The target is a glycerophosphodiester phosphodiesterase family protein from Eubacteriales: MGDTKIWAHRGASEYAPENTLEAFELAVAQGADGVELDVQLTKDGELVVIHDETIDRTSNGRGNVIEYTLKELKNFNFNCSNPNYVYAEIPTLKEVYELLKPTNLIINVELKTGIIFYEGIEEKVLKLSKDMDFEDRVIYSSFNHYTIKKIKELNNKARTGLLYCDGWIGILEYAKN

The starting design is a 63-residue minibinder: MKITLVEDTPNYELSKVEFDDPDGGPVVIFLAKPKKPLTKEDFKEMKSLADKEVDEENPVIYV

Folding the sequences together gives this model.
């Protein structure tokens, strides 16, 4: 007991564009024990890593994530939270798993289901984690209690966290209670 | 919610955050606000500081 962990919120987002592969790479280089990230669905059902339901704050584009295909989203520059980076693309969750596969980092995956009810997002995240052998490395979090309940229903061994505060503070284990 | 400054160095600011989980009782986490790009040595120092603030559970530092 007593081994404190460091999780990088949206990656090393003070020094790289938030929720990008660049931010996650930097978190690994800094020696973080994990990352926290946010997932949403595209129009064509792809899992993308972005905090807001819109692309306006973090990219040179405008509009709702759900109204774009993955291909369309890859055409925007997602560097706006740190313009010292000339270019950054929106990652898929799969791309983040591929990046982190050779590491030992834990991944806190926040499902953004409080505003838009993304049909099938829970199944998609669980399936991806299983297919890539990440089940022991992922903690699923959400502010939506029904999302956490559904994840546990679909996989009762899933590690979950229910978020109680807005922003970057998370709760590690809802189901343990 | 109670927020207490743990350490303020040239490289970062580390705070302790305490709140009640409605179902699980008191929770402690830590927040680090970097002032410069952090090194592995900075992470090691922050972990040591956080470990001294609690006796149980493995708390998490969010950076």
């Amino acid at each position: 007991m007593g081994d404190t962990k460091i999780w990088a919120h949206r990656g090393a987002s003070e020094y790289a564009p938030e929720n990008t592969l660049e931010a996650f790479e930097l978190a690994v280089a800094q020696g973080a024990d994990g990352v926290e990230l946010d997932v949403q669905l595209t129009k064509d059902g792809e899992l993308v890593v972005i905090h807001d339901e819109t692309i306006d704050r973090t990219s040179n584009g405008r509009g709702n994530v759900i109204e774009y295909t993955l291909k369309e989203l890859k055409n925007f520059n997602f560097n706006c939270s740190n313009p010292n980076y000339v270019y950054a693309e929106i990652p898929t969750l799969k791309e983040v798993y591929e990046l982190l596969k050779p590491t030992n980092l834990i991944i806190n995956v926040e499902l953004k289901t409080g505003i838009i009810f993304y049909e099938g997002i829970e199944e998609k995240v669980l399936k991806l984690s299983k297919d890539m052998d990440f089940e022991d490395r992922v903690i699923y979090s959400s502010f939506n209690h029904y999302t956490i309940k559904k994840i546990k229903e679909l996989n009762n061994k899933a590690r979950t966290g229910l978020l109680y505060c807005d922003g970057w503070i998370g709760i590690l284990e809802y189901a343990k209670n | 919610m109670k927020i207490t400054l743990v350490e303020d160095t040239p490289n970062y600011e580390l705070s302790k955050v305490e709140f009640d989980d409605p179902d699980g009782g008191p929770v402690v986490i830590f927040l680090a606000k970097p002032k410069k790009p952090l090194t592995k040595e900075d992470f090691k120092e922050m972990k040591s500081l956080a470990d001294k603030e609690v006796d149980e559970e493995n708390p998490v530092i969010y950076v």

The site centers on the target's first strand, Asp3 to His9. The binder's fourth strand pairs with it, while the binder's helix lies against target Thr4, Ile6 and the stretch from Gln30 to Asp33. On the flanks are the target's Glu14–Tyr15 loop and a helical patch including Tyr164, Cys165 and Trp168. Every structure and outcome here is a computed prediction, untested by experiment.

## Candidate 1: helix and pairing strand

Phe43→Met/Ala50→Gly/Tyr62→Phe is a predicted gain and becomes the working design. In the binder's helix, Met43 keeps target Ile6 and Gln30 but releases Gly31 and Ala32, while Gly50 only grazes Thr4. Phe62, lacking tyrosine's hydroxyl, adds target Cys165 to its Trp7 contact. The pose shifts, and binder Lys47 and Asp51 gain backbone hydrogen bonds to Thr4. No mutation can be credited alone.

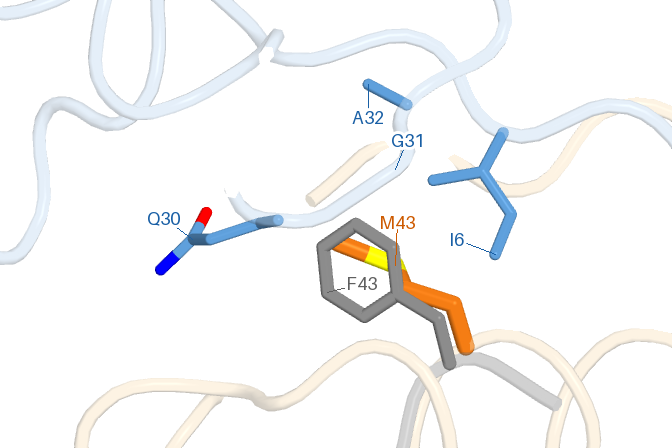
Phe43→Met beside target Ile6, Gln30, Gly31 and Ala32, with the old side chain gray, the new one orange and target residues blue. Only one of the repeated predictions is pictured each time, with dashes for its possible hydrogen bonds; the text counts only contacts that most of the models share.

## Candidate 2: positions 3, 59 and 62

Ile3→Met/Pro59→Lys/Phe62→Lys ranks far lower, and the binder cannot be placed reliably. The original residues touch target Leu172, Thr4 and the Trp7/Cys165 pair, respectively. Putting a charge on that last, nonpolar surface may be costly.

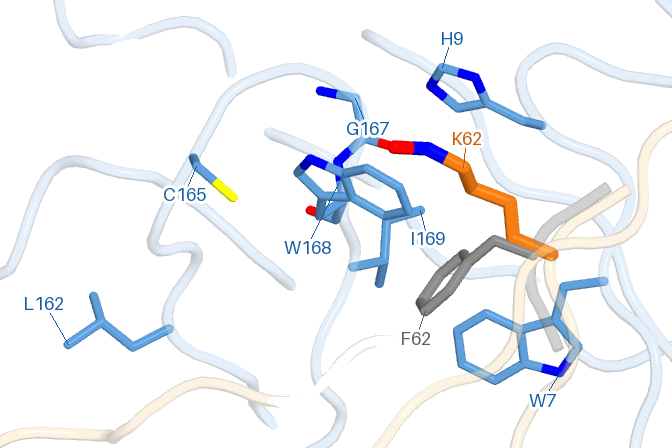
Phe62→Lys near target Trp7, Cys165 and Trp168.

## Candidate 3: positions 34, 59 and 63

Pro34→Arg/Pro59→Thr/Val63→Leu is a predicted loss. Arg34 adds a salt bridge to target Glu14, and Thr59 and Leu63 preserve their predecessors' packing and strand pairing. Binder Lys47 loses its backbone hydrogen bond to Thr4, but the contacts otherwise explain little.

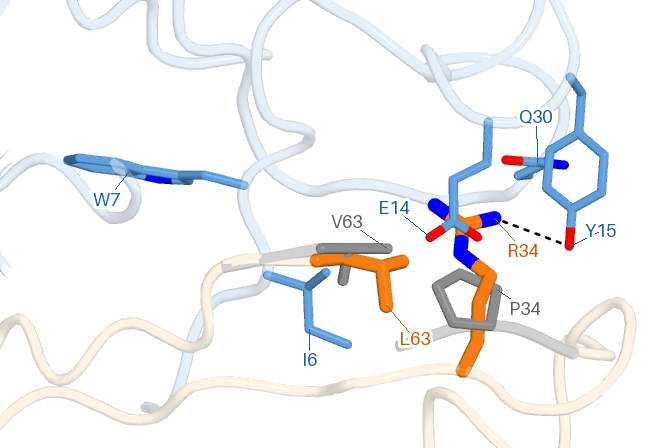
Val63→Leu and Pro34→Arg with target Ile6, Trp7, Glu14 and Tyr15.

## Candidate 4: positions 34, 35 and 61

The calculation strongly disfavors Pro34→Ile/Lys35→Ile/Ile61→Leu, finding no dependable pose. Pro34 and Lys35 ordinarily meet the target's Tyr15 loop, while Ile61 pairs with target Lys5 and Trp7 and rests on Thr4 and Ile6. Leucine favors strands less than isoleucine does, which might contribute.

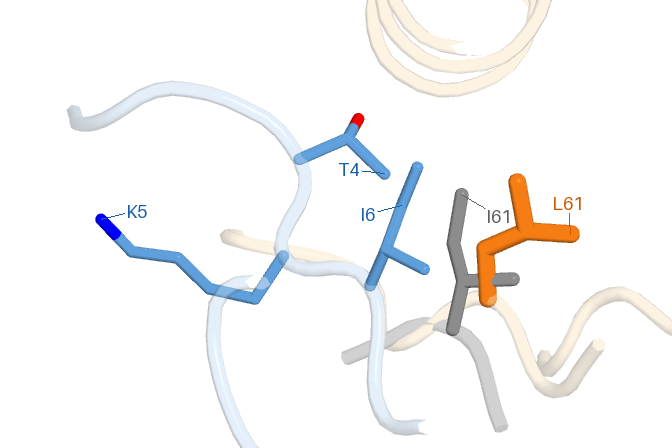
Ile61→Leu beside target Thr4, Lys5 and Ile6.

## Candidate 5: positions 34 and 60

Pro34→Arg/Val60→Glu is predicted to be very damaging, leaving the binder's placement uncertain. Arg34 was compatible with a defined pose in candidate 3, so suspicion leans toward Glu60, which replaces a nonpolar strand residue on target Trp7 with a charge.

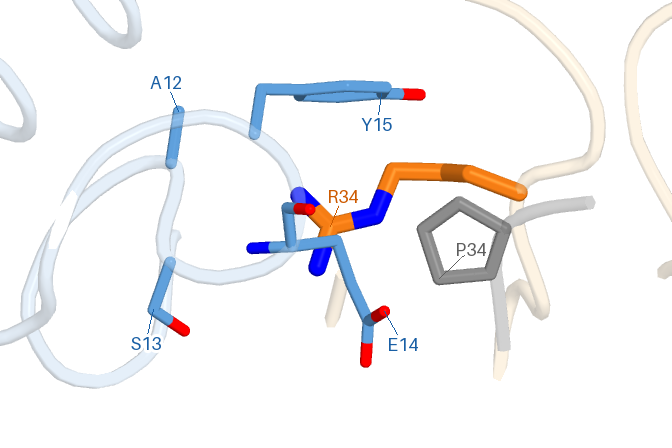
Pro34→Arg by the target loop from Ala12 to Tyr15.

## Candidate 6: positions 19, 38 and 62

Phe19→Tyr/Leu38→Tyr/Phe62→His brings a large predicted loss and no trustworthy complex. In the working design, Phe19 has no consistent target contact, and Leu38 makes a backbone hydrogen bond to target Gln30. Histidine's smaller, more polar ring may cover Trp7 and Cys165 less well than Phe62.

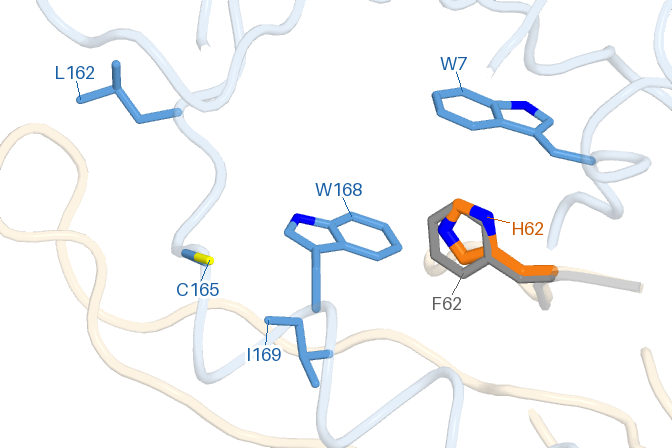
Phe62→His near target Trp7, Cys165 and Trp168.

## Candidate 7: positions 19, 34 and 37

Phe19→Tyr/Pro34→Leu/Pro37→Glu is predicted to be harmless but no better, so it is not kept. Tyr19 reaches target Ile171, Leu34 and Glu37 maintain the prolines' contacts at the Tyr15 loop, and binder Phe62 picks up Trp168. This tolerance suggests Tyr19 alone did not sink candidate 6.

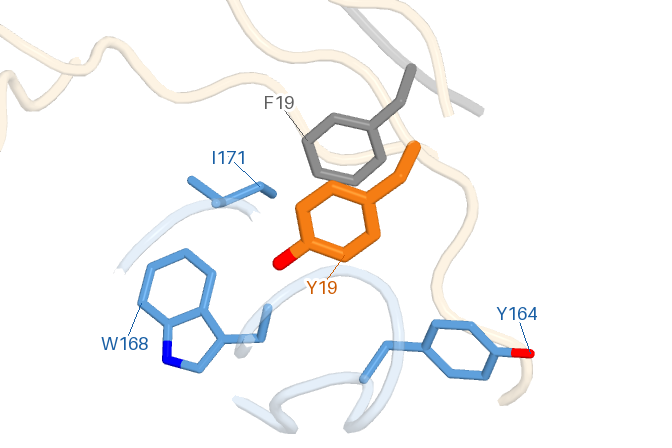
Phe19→Tyr with target Tyr164, Trp168 and Ile171.

## Candidate 8: two helix positions

Met43→Val/Lys47→Val ranks much lower, without a credible pose. Both original side chains reach target Ile6, and Lys47 also forms a salt bridge with Asp33. Valine is short, uncharged and poorly suited to helices, so both reach and helix stability may suffer.

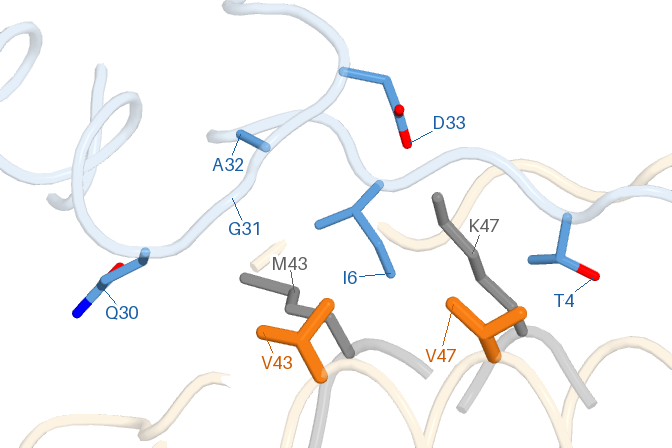
Lys47→Val and Met43→Val facing target Ile6, Gln30 and Asp33.

## Candidate 9: positions 33 and 51

Lys33→Arg/Asp51→Lys is predicted to be very harmful. Asp51 hydrogen-bonds to the backbone of target Asp3 and Thr4 and to Thr4's side chain; Lys51, whose amine cannot accept such bonds, merely brushes Thr4. Arg33 also brings positive charge near target Lys176. Binder Pro34 gains a backbone hydrogen bond to Tyr15, while Lys47 loses one to Thr4.

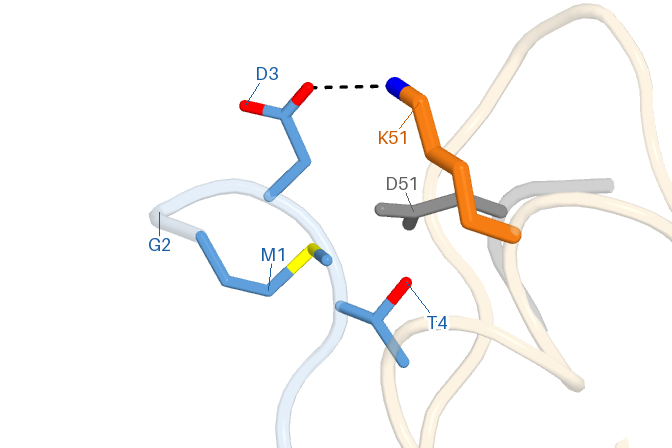
Asp51→Lys beside target Met1 through Thr4.

## Candidate 10: positions 51, 58 and 62

Asp51→Trp/Asn58→Asp/Phe62→Asn is heavily disfavored, and no clear pose emerges. Each mutation has a plausible cost: Trp51 removes the carboxylate serving the target's N-terminal segment, Asp58 could repel target Asp3, and Asn62 takes the aromatic ring off Trp7.

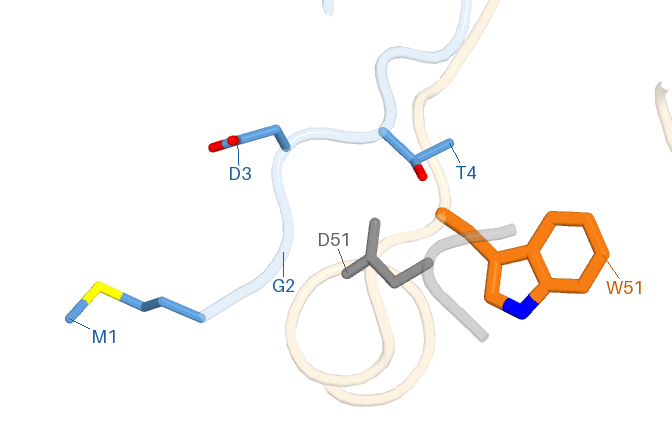
Asp51→Trp, laid onto the earlier design's pose, beside target Met1 through Thr4.

## Candidate 11: positions 17 and 47

With Val17→Ile/Lys47→Tyr, the predicted loss is large and the docking unresolved. Val17, in the binder's second strand, scarcely meets target Trp168 and grows only a little. Tyr47 seems the likelier problem, since it cannot replace lysine's salt bridge to Asp33.

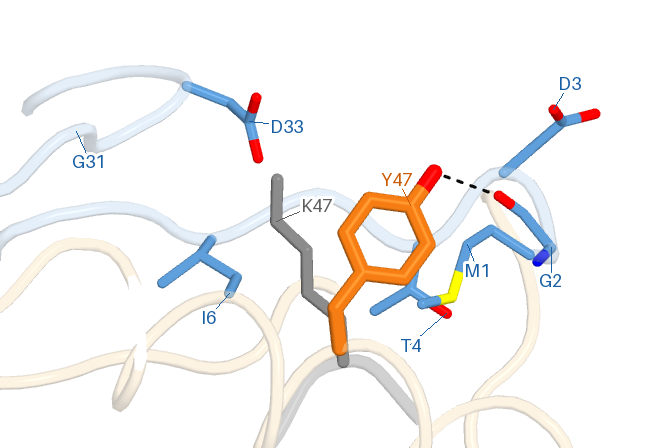
Lys47→Tyr near target Thr4, Ile6 and Asp33.

## Candidate 12: positions 47 and 61

Lys47→Met/Ile61→Leu also ranks far lower and yields no reliable pose. Methionine has much of lysine's reach toward target Ile6 but no charge for Asp33. Leu61 also featured in candidate 4, however, so either mutation could be responsible.

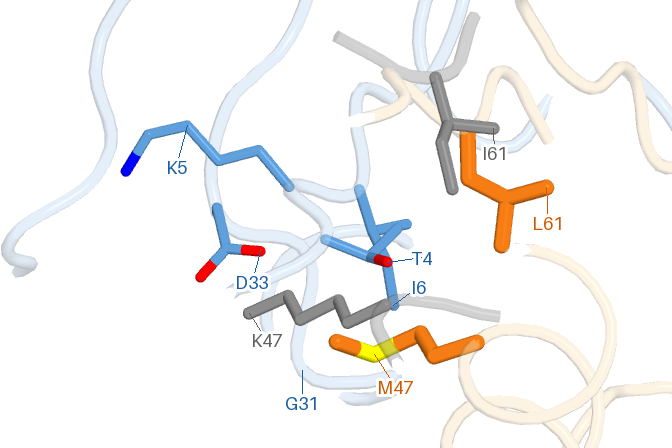
Ile61→Leu and Lys47→Met around target Thr4, Ile6 and Asp33.

## Candidate 13: positions 46 and 62

Met46→Glu/Phe62→His is predicted to be severely damaging, with no settled arrangement on the target. Met46 normally lies against target Ile6, and Phe62 against Trp7 and Cys165. Making both more polar probably undermines packing on both faces of the target's strand.

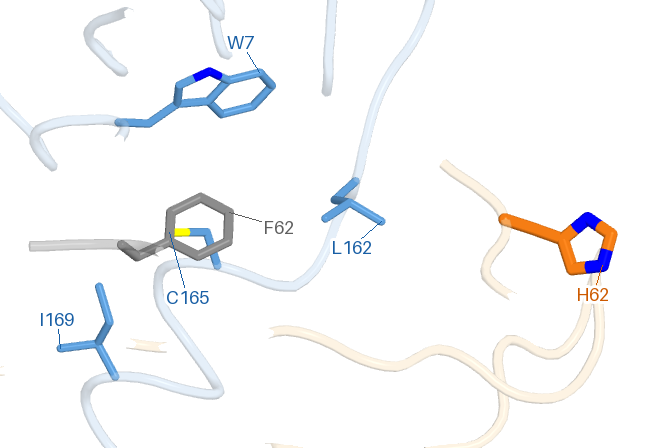
Phe62→His, laid onto the earlier design's pose, near target Trp7, Leu162, Cys165 and Ile169.

## Candidate 14: third strand and C-terminus

Leu31→Glu/Val63→Gln is predicted to be advantageous and becomes the working design. The local contacts do not explain why: Glu31 loses leucine's faint touch on target Trp168, and Gln63 gives up valine's Ile6 packing and strand pairing to skim His9 and the following loop.

The pose shifts, though. Binder Val60 now pairs with target Lys5, formerly Pro59's partner, suggesting that the strand has slid by a residue. Binder Met43 gains Gly31 and Pro59 gains Trp7, while Lys47 leaves Thr4 and Pro34 leaves Glu14.

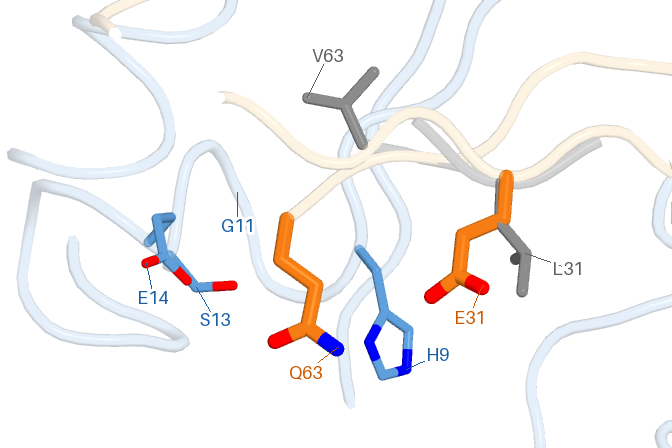
Val63→Gln and Leu31→Glu, with the old binder laid onto the new pose, shown with target His9, Gly11, Ser13 and Glu14.

## Candidate 15: positions 29, 47 and 58

Ile29→Val/Lys47→Arg/Asn58→Ser ranks higher and is carried forward. Arg47 retains the Ile6 contact and Asp33 salt bridge, and adds a hydrogen bond to target Gly31's backbone, as suits its multiple donor groups. Val29 reaches target Tyr164, Ser58 lightly touches Thr4, and binder Asp51 gains hydrogen bonds to Thr4. These may together outweigh binder Pro34 and Pro59 losing Tyr15 and Trp7.

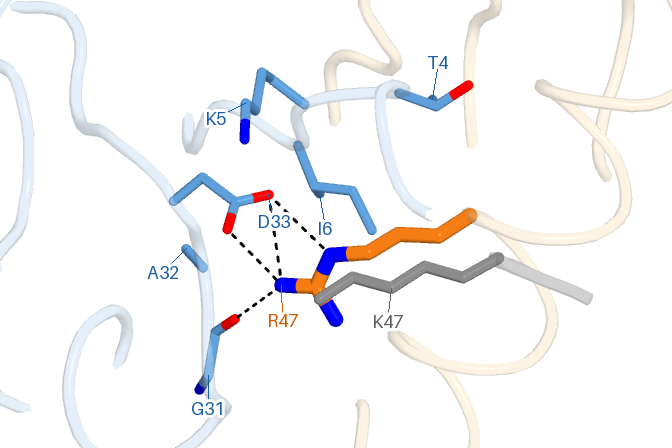
Lys47→Arg with target Ile6, Gly31 and Asp33.

## Candidate 16: positions 36 and 59

Lys36→Arg/Pro59→Ser is favored by the calculation and is kept. Arg36 preserves the backbone hydrogen bond to target Tyr15. Ser59 trades proline's packing on Tyr164 for a hydrogen bond to Trp7, and may suit a strand better. Binder Phe19 and Asp21 now engage Tyr164, although Gln63 loses His9 and Lys33 approaches the like-charged Lys176.

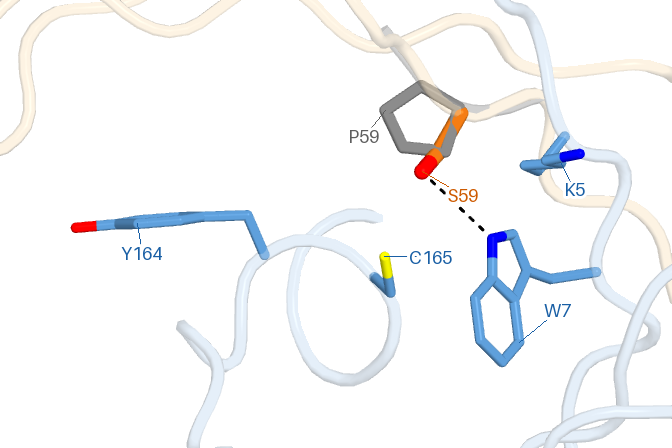
Pro59→Ser among target Lys5, Trp7, Tyr164 and Cys165.

## What the target wants

Candidate 16 is the best design overall, ranking far above the start with a confidently predicted interface. It combines the mutations of candidates 1, 14, 15 and 16: MKITLVEDTPNYELSKVEFDDPDGGPVVVFEAKPKRPLTKEDMKEMRSLGDKEVDEESSVIFQ

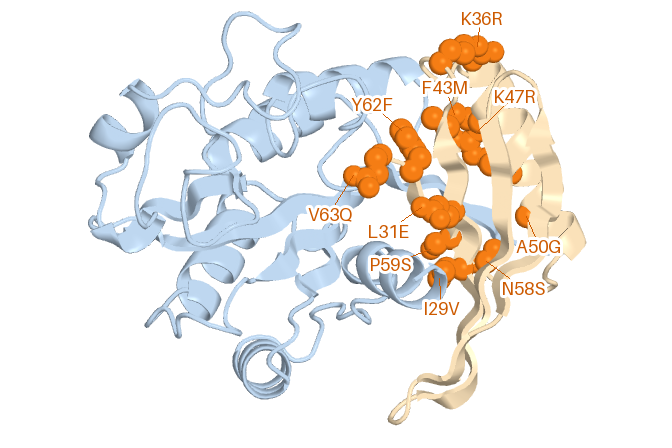
The final complex, with the target pale blue, the binder pale orange and side chains that differ from the start as orange spheres.

The predictions favor a paired strand at the center, with binder Ser58, Val60 and Phe62 making backbone hydrogen bonds along target Asp3 to His9. Small polar residues suit positions 58 and 59, and nonpolar ones suit 60 to 62. In the final pose, Val60 and Phe62 cover target Ile6, while Ile61 faces Cys165 and Trp168.

On the binder's helix, the calculation prefers long nonpolar side chains at 43 and 46 over target Ile6, a positive residue at 47 for Asp33, and aspartate at 51 for the backbone and hydroxyl around Thr4. The binder's sheet adds largely nonpolar cover for target Tyr164, Trp168 and Leu172 through residues including Ile3, Val17, Phe19 and Val29.

Designs rank far lower when they lose the charge at 47, the aspartate at 51 or the branching pattern of Ile61, or put a strongly polar residue at 46, 60 or 62. Because every candidate changes several positions, these are patterns to avoid rather than isolated effects.